Mutating a nanobody against a DUF1330 domain-containing protein

The target, a DUF1330 domain-containing protein from Pseudomonadota, had the sequence: MSKLAYLVVDARSSDPERMTEYRRLAQIAVEKHGGRYLVRGAPYETLEGTWQPQRLVVLEFPSMDAARGFYDSPEYLAAREARAGVSDFDMVLAEAY

The starting nanobody had the sequence: QVQLVESGGGLVQAGGSLRLSCAVSGRTLDIDSLGWFRQAPGKEREFVAGINTKSGRTYVADSAKGRFTISRDNAKNSVYLQMDSLKPEDTALYYCAALYGDLSPTSGGAPWVDYWGQGTQVTVSS

Residues were numbered sequentially along each chain, without an antibody numbering scheme. All structures and all effects on binding came from computer predictions rather than measurements.

The site was rich in arginine, with Arg23 and Arg24 on a helix, Arg40 on a strand and Arg55 in a loop. The nanobody met it mainly through its third binding loop, CDR3. There Tyr100 lay against target Arg23 and Arg24, Asp102 paired its backbone with that of target Arg40, and Trp112 rested among target Ser13, Arg23, Gln54 and Arg55. Binder Asp114 formed a hydrogen bond with target Thr20 and a salt bridge with Arg23. Outside CDR3, binder Asp32 made a salt bridge with target Arg40, and binder Tyr59 touched target Pro43. Each mutant was built from, and compared with, the best design so far, called the parent sequence.

According to the model, R57G/G101I/D102Q/V113I likely diminished binding greatly. Binder Asp102 had packed against target Ala42 while bonding to the Arg40 backbone, and Gly101 had grazed target Arg40 and Arg55. Binder Val113 had only brushed target Thr20, and Arg57 had no consistent contact. Isoleucine at 101 may have crowded the backbone pairing, and glutamine at 102 removed a negative charge near the arginines. The mutant could not be placed reliably on the target, however, so these remained inferences.

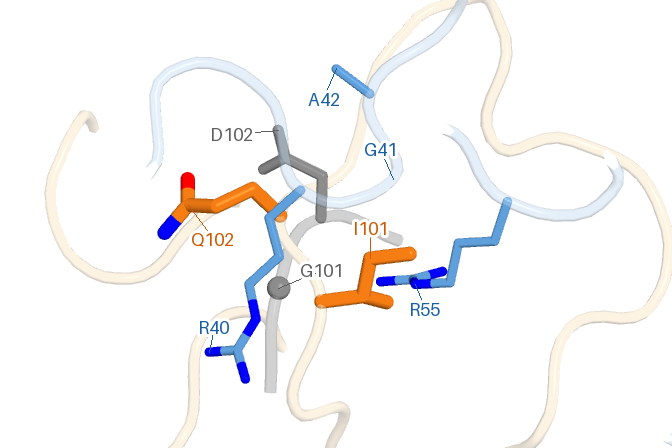
D102Q and G101I laid onto the parent pose near target Arg40, Gly41, Ala42 and Arg55, with old side chains gray, new ones orange and target residues blue. Throughout, dashed lines are the polar contacts of just the one model drawn; the discussion ignores those that don't recur across predictions.

With Y59L/Y100W/G108A/D114E, predicted binding went down sharply. No dependable complex emerged. The mutations altered three established contacts, those of binder Tyr59 with target Pro43, Tyr100 with the helix arginines, and Asp114 with target Thr20 and Arg23, as well as Gly108 beside target Gln54. Tryptophan kept an aromatic ring and glutamate kept a charge, but both were larger than the residues they replaced and may have fitted poorly.

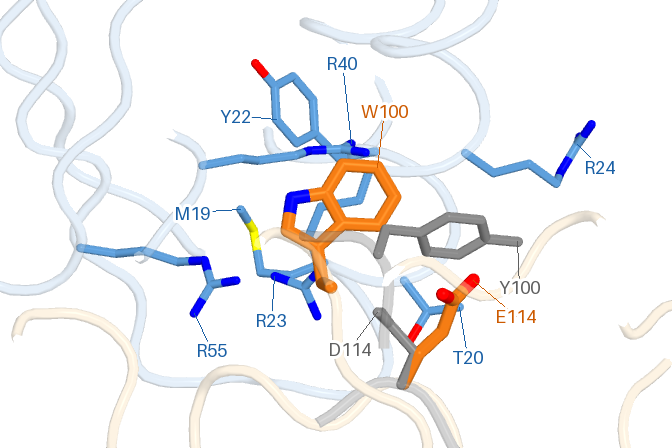
Y100W and D114E laid onto the parent pose near target Thr20, Arg23, Arg24, Arg40 and Arg55.

The predicted affinity of S107G/P111L was an improvement over the starting design. Binder Ser107 had hydrogen bonded to the backbone of target Gly41, whereas Gly107 used its own backbone to bond to target Arg55. Leu111 kept the packing against target Pro16. Binder Trp112 gained contacts with target Gln54 and Phe89, Ser104 gained one with target Ala42, and binder Arg27 no longer sat near the like charge of target Arg24. Adding a glycine and removing a proline plausibly freed the loop to settle more closely. This mutant became the parent sequence.

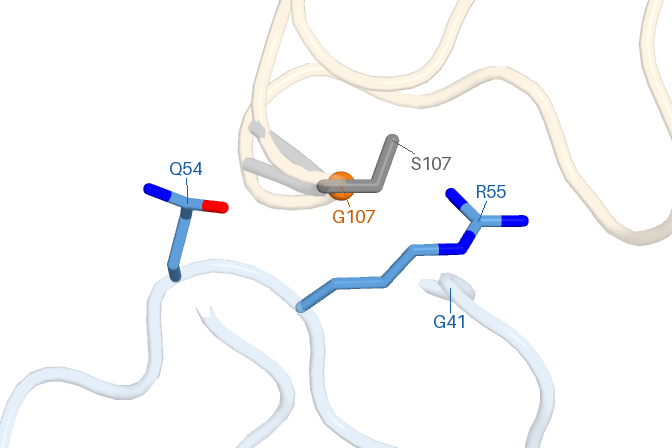
S107G beside target Gly41, Gln54 and Arg55.

When G101H/T106I/G107F was tried, binding dropped steeply, per the model. Binder Thr106 had packed against target Tyr44 and hydrogen bonded to its backbone, and isoleucine had no hydroxyl for such a bond. The two glycines, both near target Arg55, were replaced by rings that may have found no room. Without a credible bound structure, these effects could not be separated.

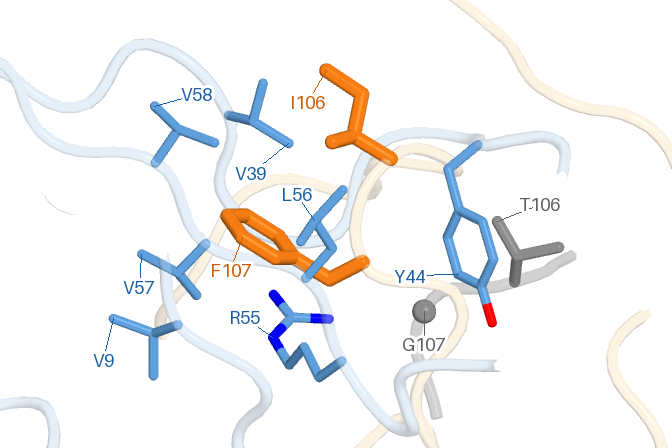
G107F and T106I laid onto the parent pose near target Val39, Tyr44, Arg55 and Leu56.

From what the model said, Y100D/G107Y/D114Y likely weakened binding severely. Its position on the target was uncertain. The mutations took away the ring that lay on target Arg23 and Arg24, removed the carboxylate that paired with Arg23, and added bulk beside target Arg55. The binder still had a tyrosine and an aspartate at 100 and 114, but in exchanged places, where they may not have been able to do the same work.

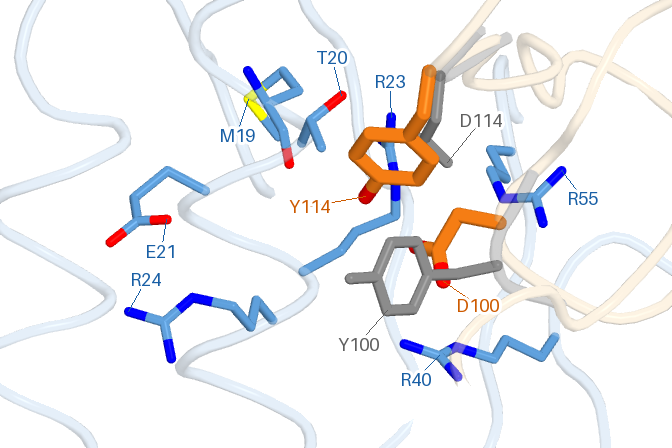
Y100D and D114Y laid onto the parent pose near target Thr20, Arg23, Arg24, Arg40 and Arg55.

What happened with D32E/G101N/L111F/D114E was that predicted binding fell a long way. Again no trustworthy complex was obtained. Both binder aspartates had formed salt bridges, with target Arg40 and Arg23 respectively, and glutamate would have carried each charge one carbon farther out. Binder Gly101 and Leu111, the latter against target Pro16, also grew. Crowding was a reasonable explanation, though it could not be assigned to one position.

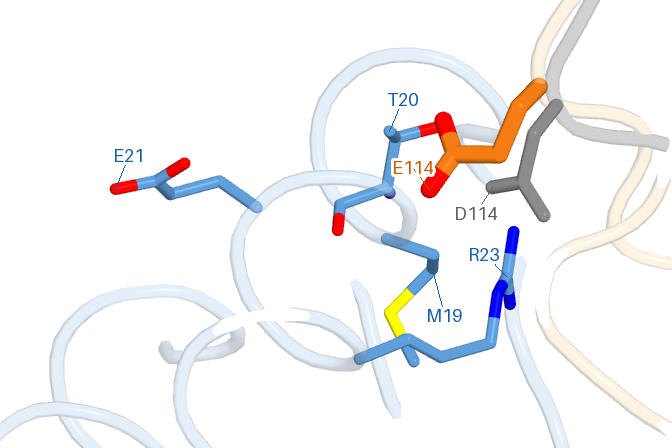
D114E laid onto the parent pose near target Met19, Thr20, Glu21 and Arg23.

For D30G/T53W/K54S/G108Q, modelled affinity improved on the parent sequence. The nanobody shifted on the target. Binder Gln108 packed against target Tyr44 and hydrogen bonded to Gln52, replacing the backbone bond from Gly108 to target Gln54. In CDR1, Gly30 came lightly against target Gln27 and Arg40, and neighboring Leu29 now packed on target Gln27 and Glu31. Binder Tyr100 also reached target Arg40. Positions 53 and 54, in CDR2, made no lasting contact before or after.

The shift cost the Asp32 salt bridge and the hydrogen bonds from binder Asp102 to target Arg55 and from binder Ser104 to target Gly41. The new packing apparently outweighed these losses, and all four mutations were carried forward.

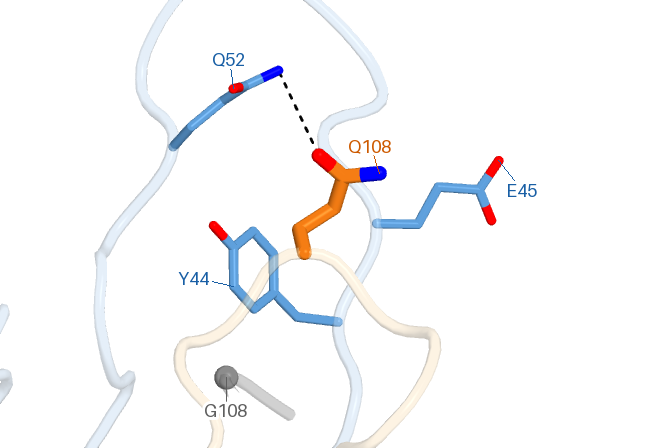
G108Q near target Tyr44, Glu45 and Gln52, with the old binder laid onto the new pose.

S104N was tried alone, and predicted binding rose. Binder Ser104 had packed only against target Pro43, while asparagine covered both Ala42 and Pro43. Binder Gln108 and Ala110 lost their packing on target Tyr44 and Gln54. The somewhat larger polar side chain seemed to fill the space over this target loop better, and the mutant became the parent sequence.

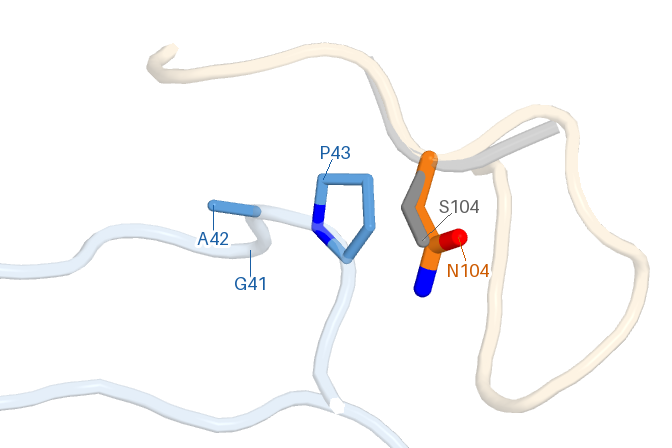
S104N beside target Gly41, Ala42 and Pro43.

The model indicated that L29H/Y100D/G101S/W112N likely reduced binding drastically. It gave no convincing placement for the mutant. Binder Tyr100 had spanned target Arg23, Arg24 and Arg40, and Trp112 had touched target Ser13, Pro16, Met19, Arg23, Gln54 and Arg55. Small polar residues could hardly have covered the same surface, although the changes at Leu29, against target Gln27, and at Gly101 may also have contributed.

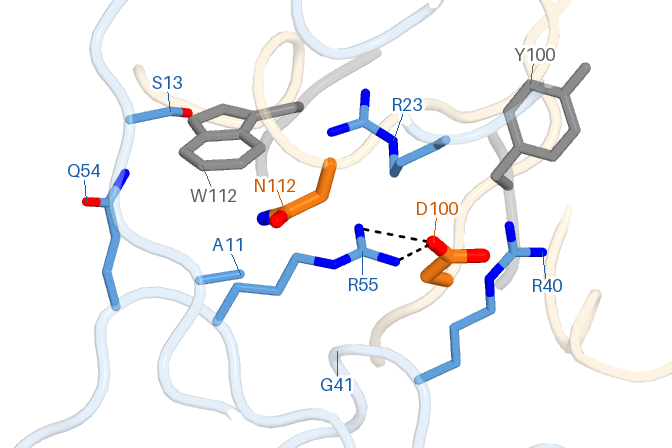
W112N and Y100D with target Ser13, Arg23, Arg40, Gln54 and Arg55.

With Y100E alone, expected binding went down dramatically. Glutamate might have seemed a natural partner for three target arginines, yet the mutant had no reliable bound position. An aromatic ring can lie against both the flat guanidinium group and the hydrocarbon stem of arginine, and this result suggested that such packing mattered more here than opposite charge. The earlier mutant containing Y100W hinted that ring size might matter too, but it had carried other mutations.

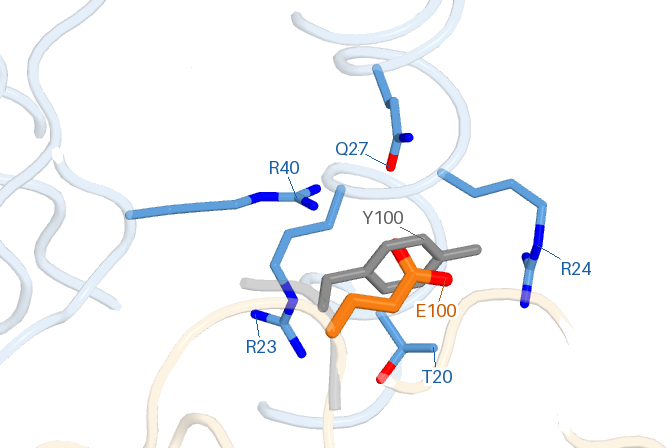
Y100E with target Thr20, Arg23, Arg24, Gln27 and Arg40.

The computed affinity of V113T/Y115N showed a large decline from the parent sequence. The complex could not be modelled with confidence. Binder Tyr115 had packed against target Thr20, which Val113 only skimmed. Replacing both with polar residues may have stripped nonpolar cover from the helix or unsettled the base of CDR3 around Asp114.

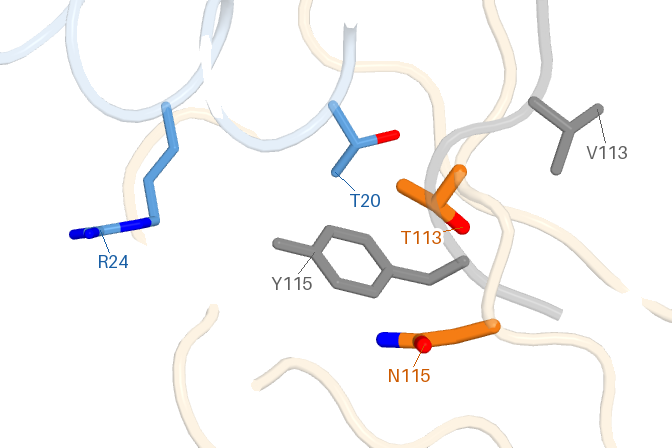
Y115N and V113T laid onto the parent pose near target Thr20 and Arg24.

When G30H was tried, binding dropped, per the model. Where binder Gly30 had made only glancing contact, histidine packed against target Gln27 and hydrogen bonded to Gln27 and Glu31. At the same time, binder Leu29 lost its packing on target Gln27, and Tyr100 lost its packing on target Arg40. The new hydrogen bonds apparently did not repay the disturbance to those neighbors.

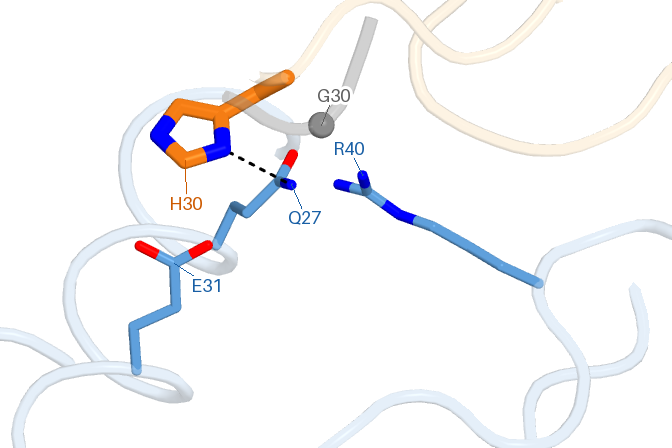
G30H beside target Gln27, Glu31 and Arg40.

According to the model, Y100G/D102E/W112R likely diminished binding greatly. No well-defined complex was found. The mutant lacked both central aromatic rings and had a longer side chain at 102, beside target Ala42. Binder Arg112 also brought a positive charge to a place flanked by target Arg23 and Arg55, where repulsion was plausible.

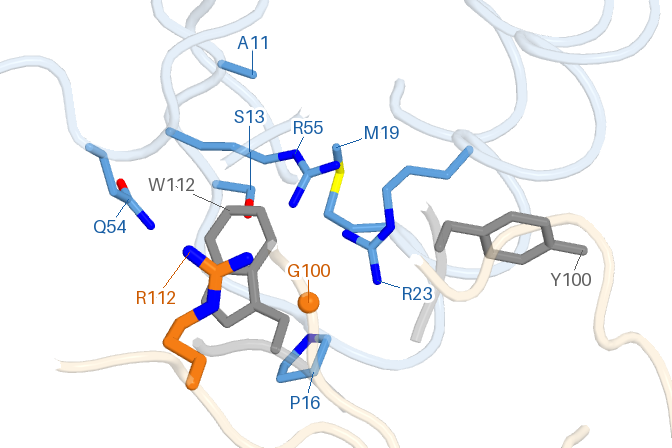
W112R and Y100G with target Pro16, Met19, Arg23, Gln54 and Arg55.

What happened with Q108N/G109P/A110V was that predicted binding went up. The contacts did not explain the gain. The three original binder residues had only brushed target Tyr44, Gln52 or Gln54. Afterward Asn108 and Pro109 had no consistent contact, Val110 grazed target Glu17, and Trp112 no longer packed on target Arg23. Proline and valine restrict backbone motion, so they may have steadied the loop. This mutant became the parent sequence.

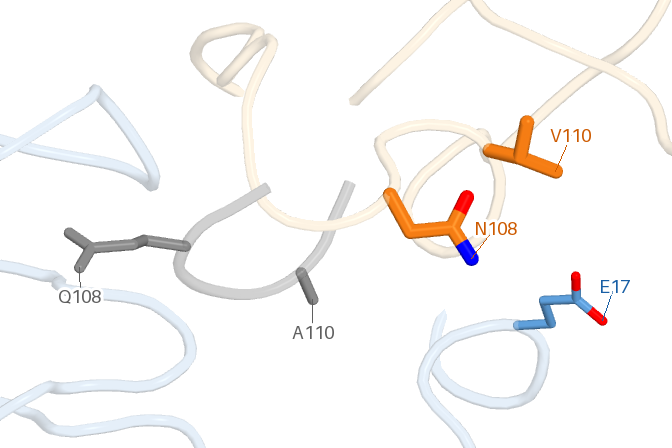
A110V and Q108N near target Glu17, with the old binder laid onto the new pose.

For W112I, modelled affinity declined from the parent sequence. Binder Trp112 had bridged target Pro16, Gln54 and Arg55, whereas isoleucine reached only Pro16. Binder Tyr100 also lost its packing on target Arg40. Hydrophobicity alone seemed insufficient, and the breadth of the indole ring probably allowed it to touch both target loops.

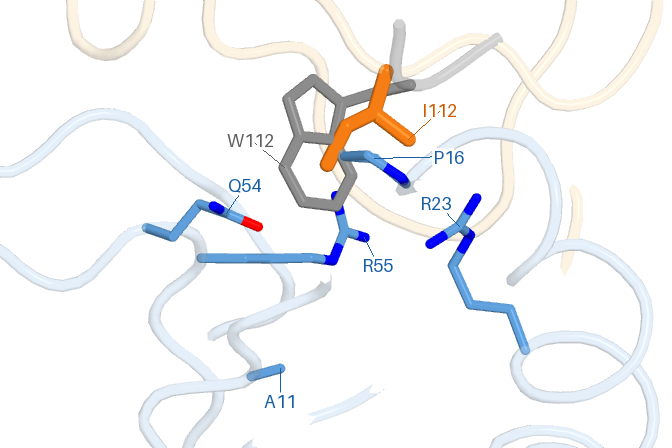
W112I with target Ala11, Pro16, Arg23, Gln54 and Arg55.

G30P/D102S/L103M/D114S was tried, and predicted binding fell steeply. The nanobody moved to a different pose. Binder Ser102 hydrogen bonded to the backbone at target Ala42, Gln54 and Leu56 instead of Arg40, and Ser114 bonded to target Pro16 instead of Thr20 and Arg23. Binder Pro30 and Asp32 engaged target Arg23, while Met103, like the leucine before it, made only light contact. Binder Tyr100 lost its contacts with target Arg24, Arg40 and Arg55. The new polar bonds seemingly could not replace those of the original arrangement.

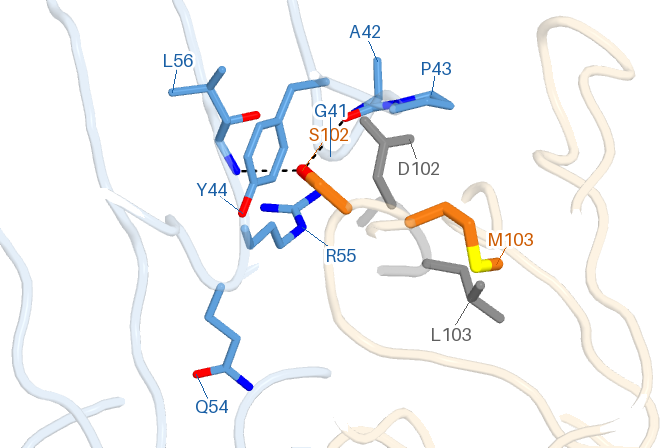
D102S and L103M near target Ala42, Pro43, Tyr44, Gln54 and Leu56, with the old binder laid onto the new pose.

From what the model said, N104V likely weakened binding. Binder Val104 lost the packing on target Ala42 and Pro43 and merely skirted Gly41 and Arg55. Since asparagine had also outperformed serine, its length and unbranched beta carbon probably suited this loop better than either shorter side chain.

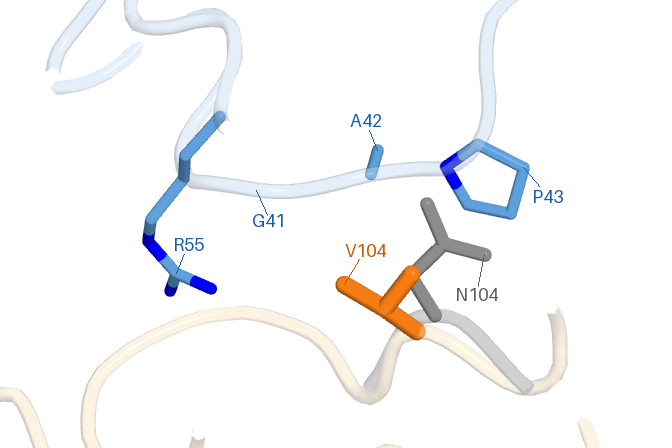
N104V beside target Gly41, Ala42, Pro43 and Arg55.

The best design overall was therefore the one obtained with Q108N/G109P/A110V. It differed from the start by D30G/T53W/K54S/S104N/S107G/G108N/G109P/A110V/P111L, had a confidently modelled interface, and was predicted to bind far better. Its sequence was: QVQLVESGGGLVQAGGSLRLSCAVSGRTLGIDSLGWFRQAPGKEREFVAGINWSSGRTYVADSAKGRFTISRDNAKNSVYLQMDSLKPEDTALYYCAALYGDLNPTGNPVLWVDYWGQGTQVTVSS

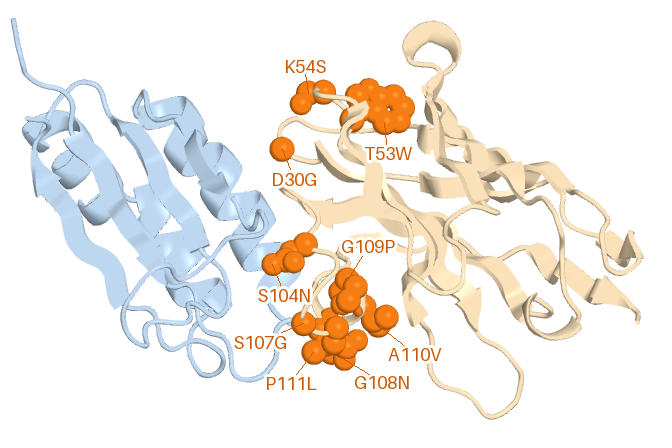
The whole final complex, with the target pale blue, the binder pale orange and the side chains that differ from the start as orange spheres.

For this target, the predictions favored broad aromatic side chains against the arginine-rich surface: binder Tyr100 across target Arg23, Arg24 and Arg40, and binder Trp112 across target Pro16, Gln54 and Arg55. They also favored asparagine at 104 over target Ala42 and Pro43. Single mutations supported all three choices. The best design further relied on short acidic residues, with Asp102 pairing its backbone with target Arg40 and Asp114 engaging target Thr20 and Arg23, although these were changed only in combination. Around them, binder Leu29 packed on target Gln27 and Glu31, Tyr59 on Pro43, Leu111 on Pro16 and Glu17, and Tyr115 on Thr20.

The predictions argued against trading either central ring for a charged or smaller side chain, and against histidine at 30 or valine at 104. Less directly, they discouraged enlarging the glycines at 101 and 107. Added hydrogen bonds were not favored when they came at the expense of the packing around Tyr100.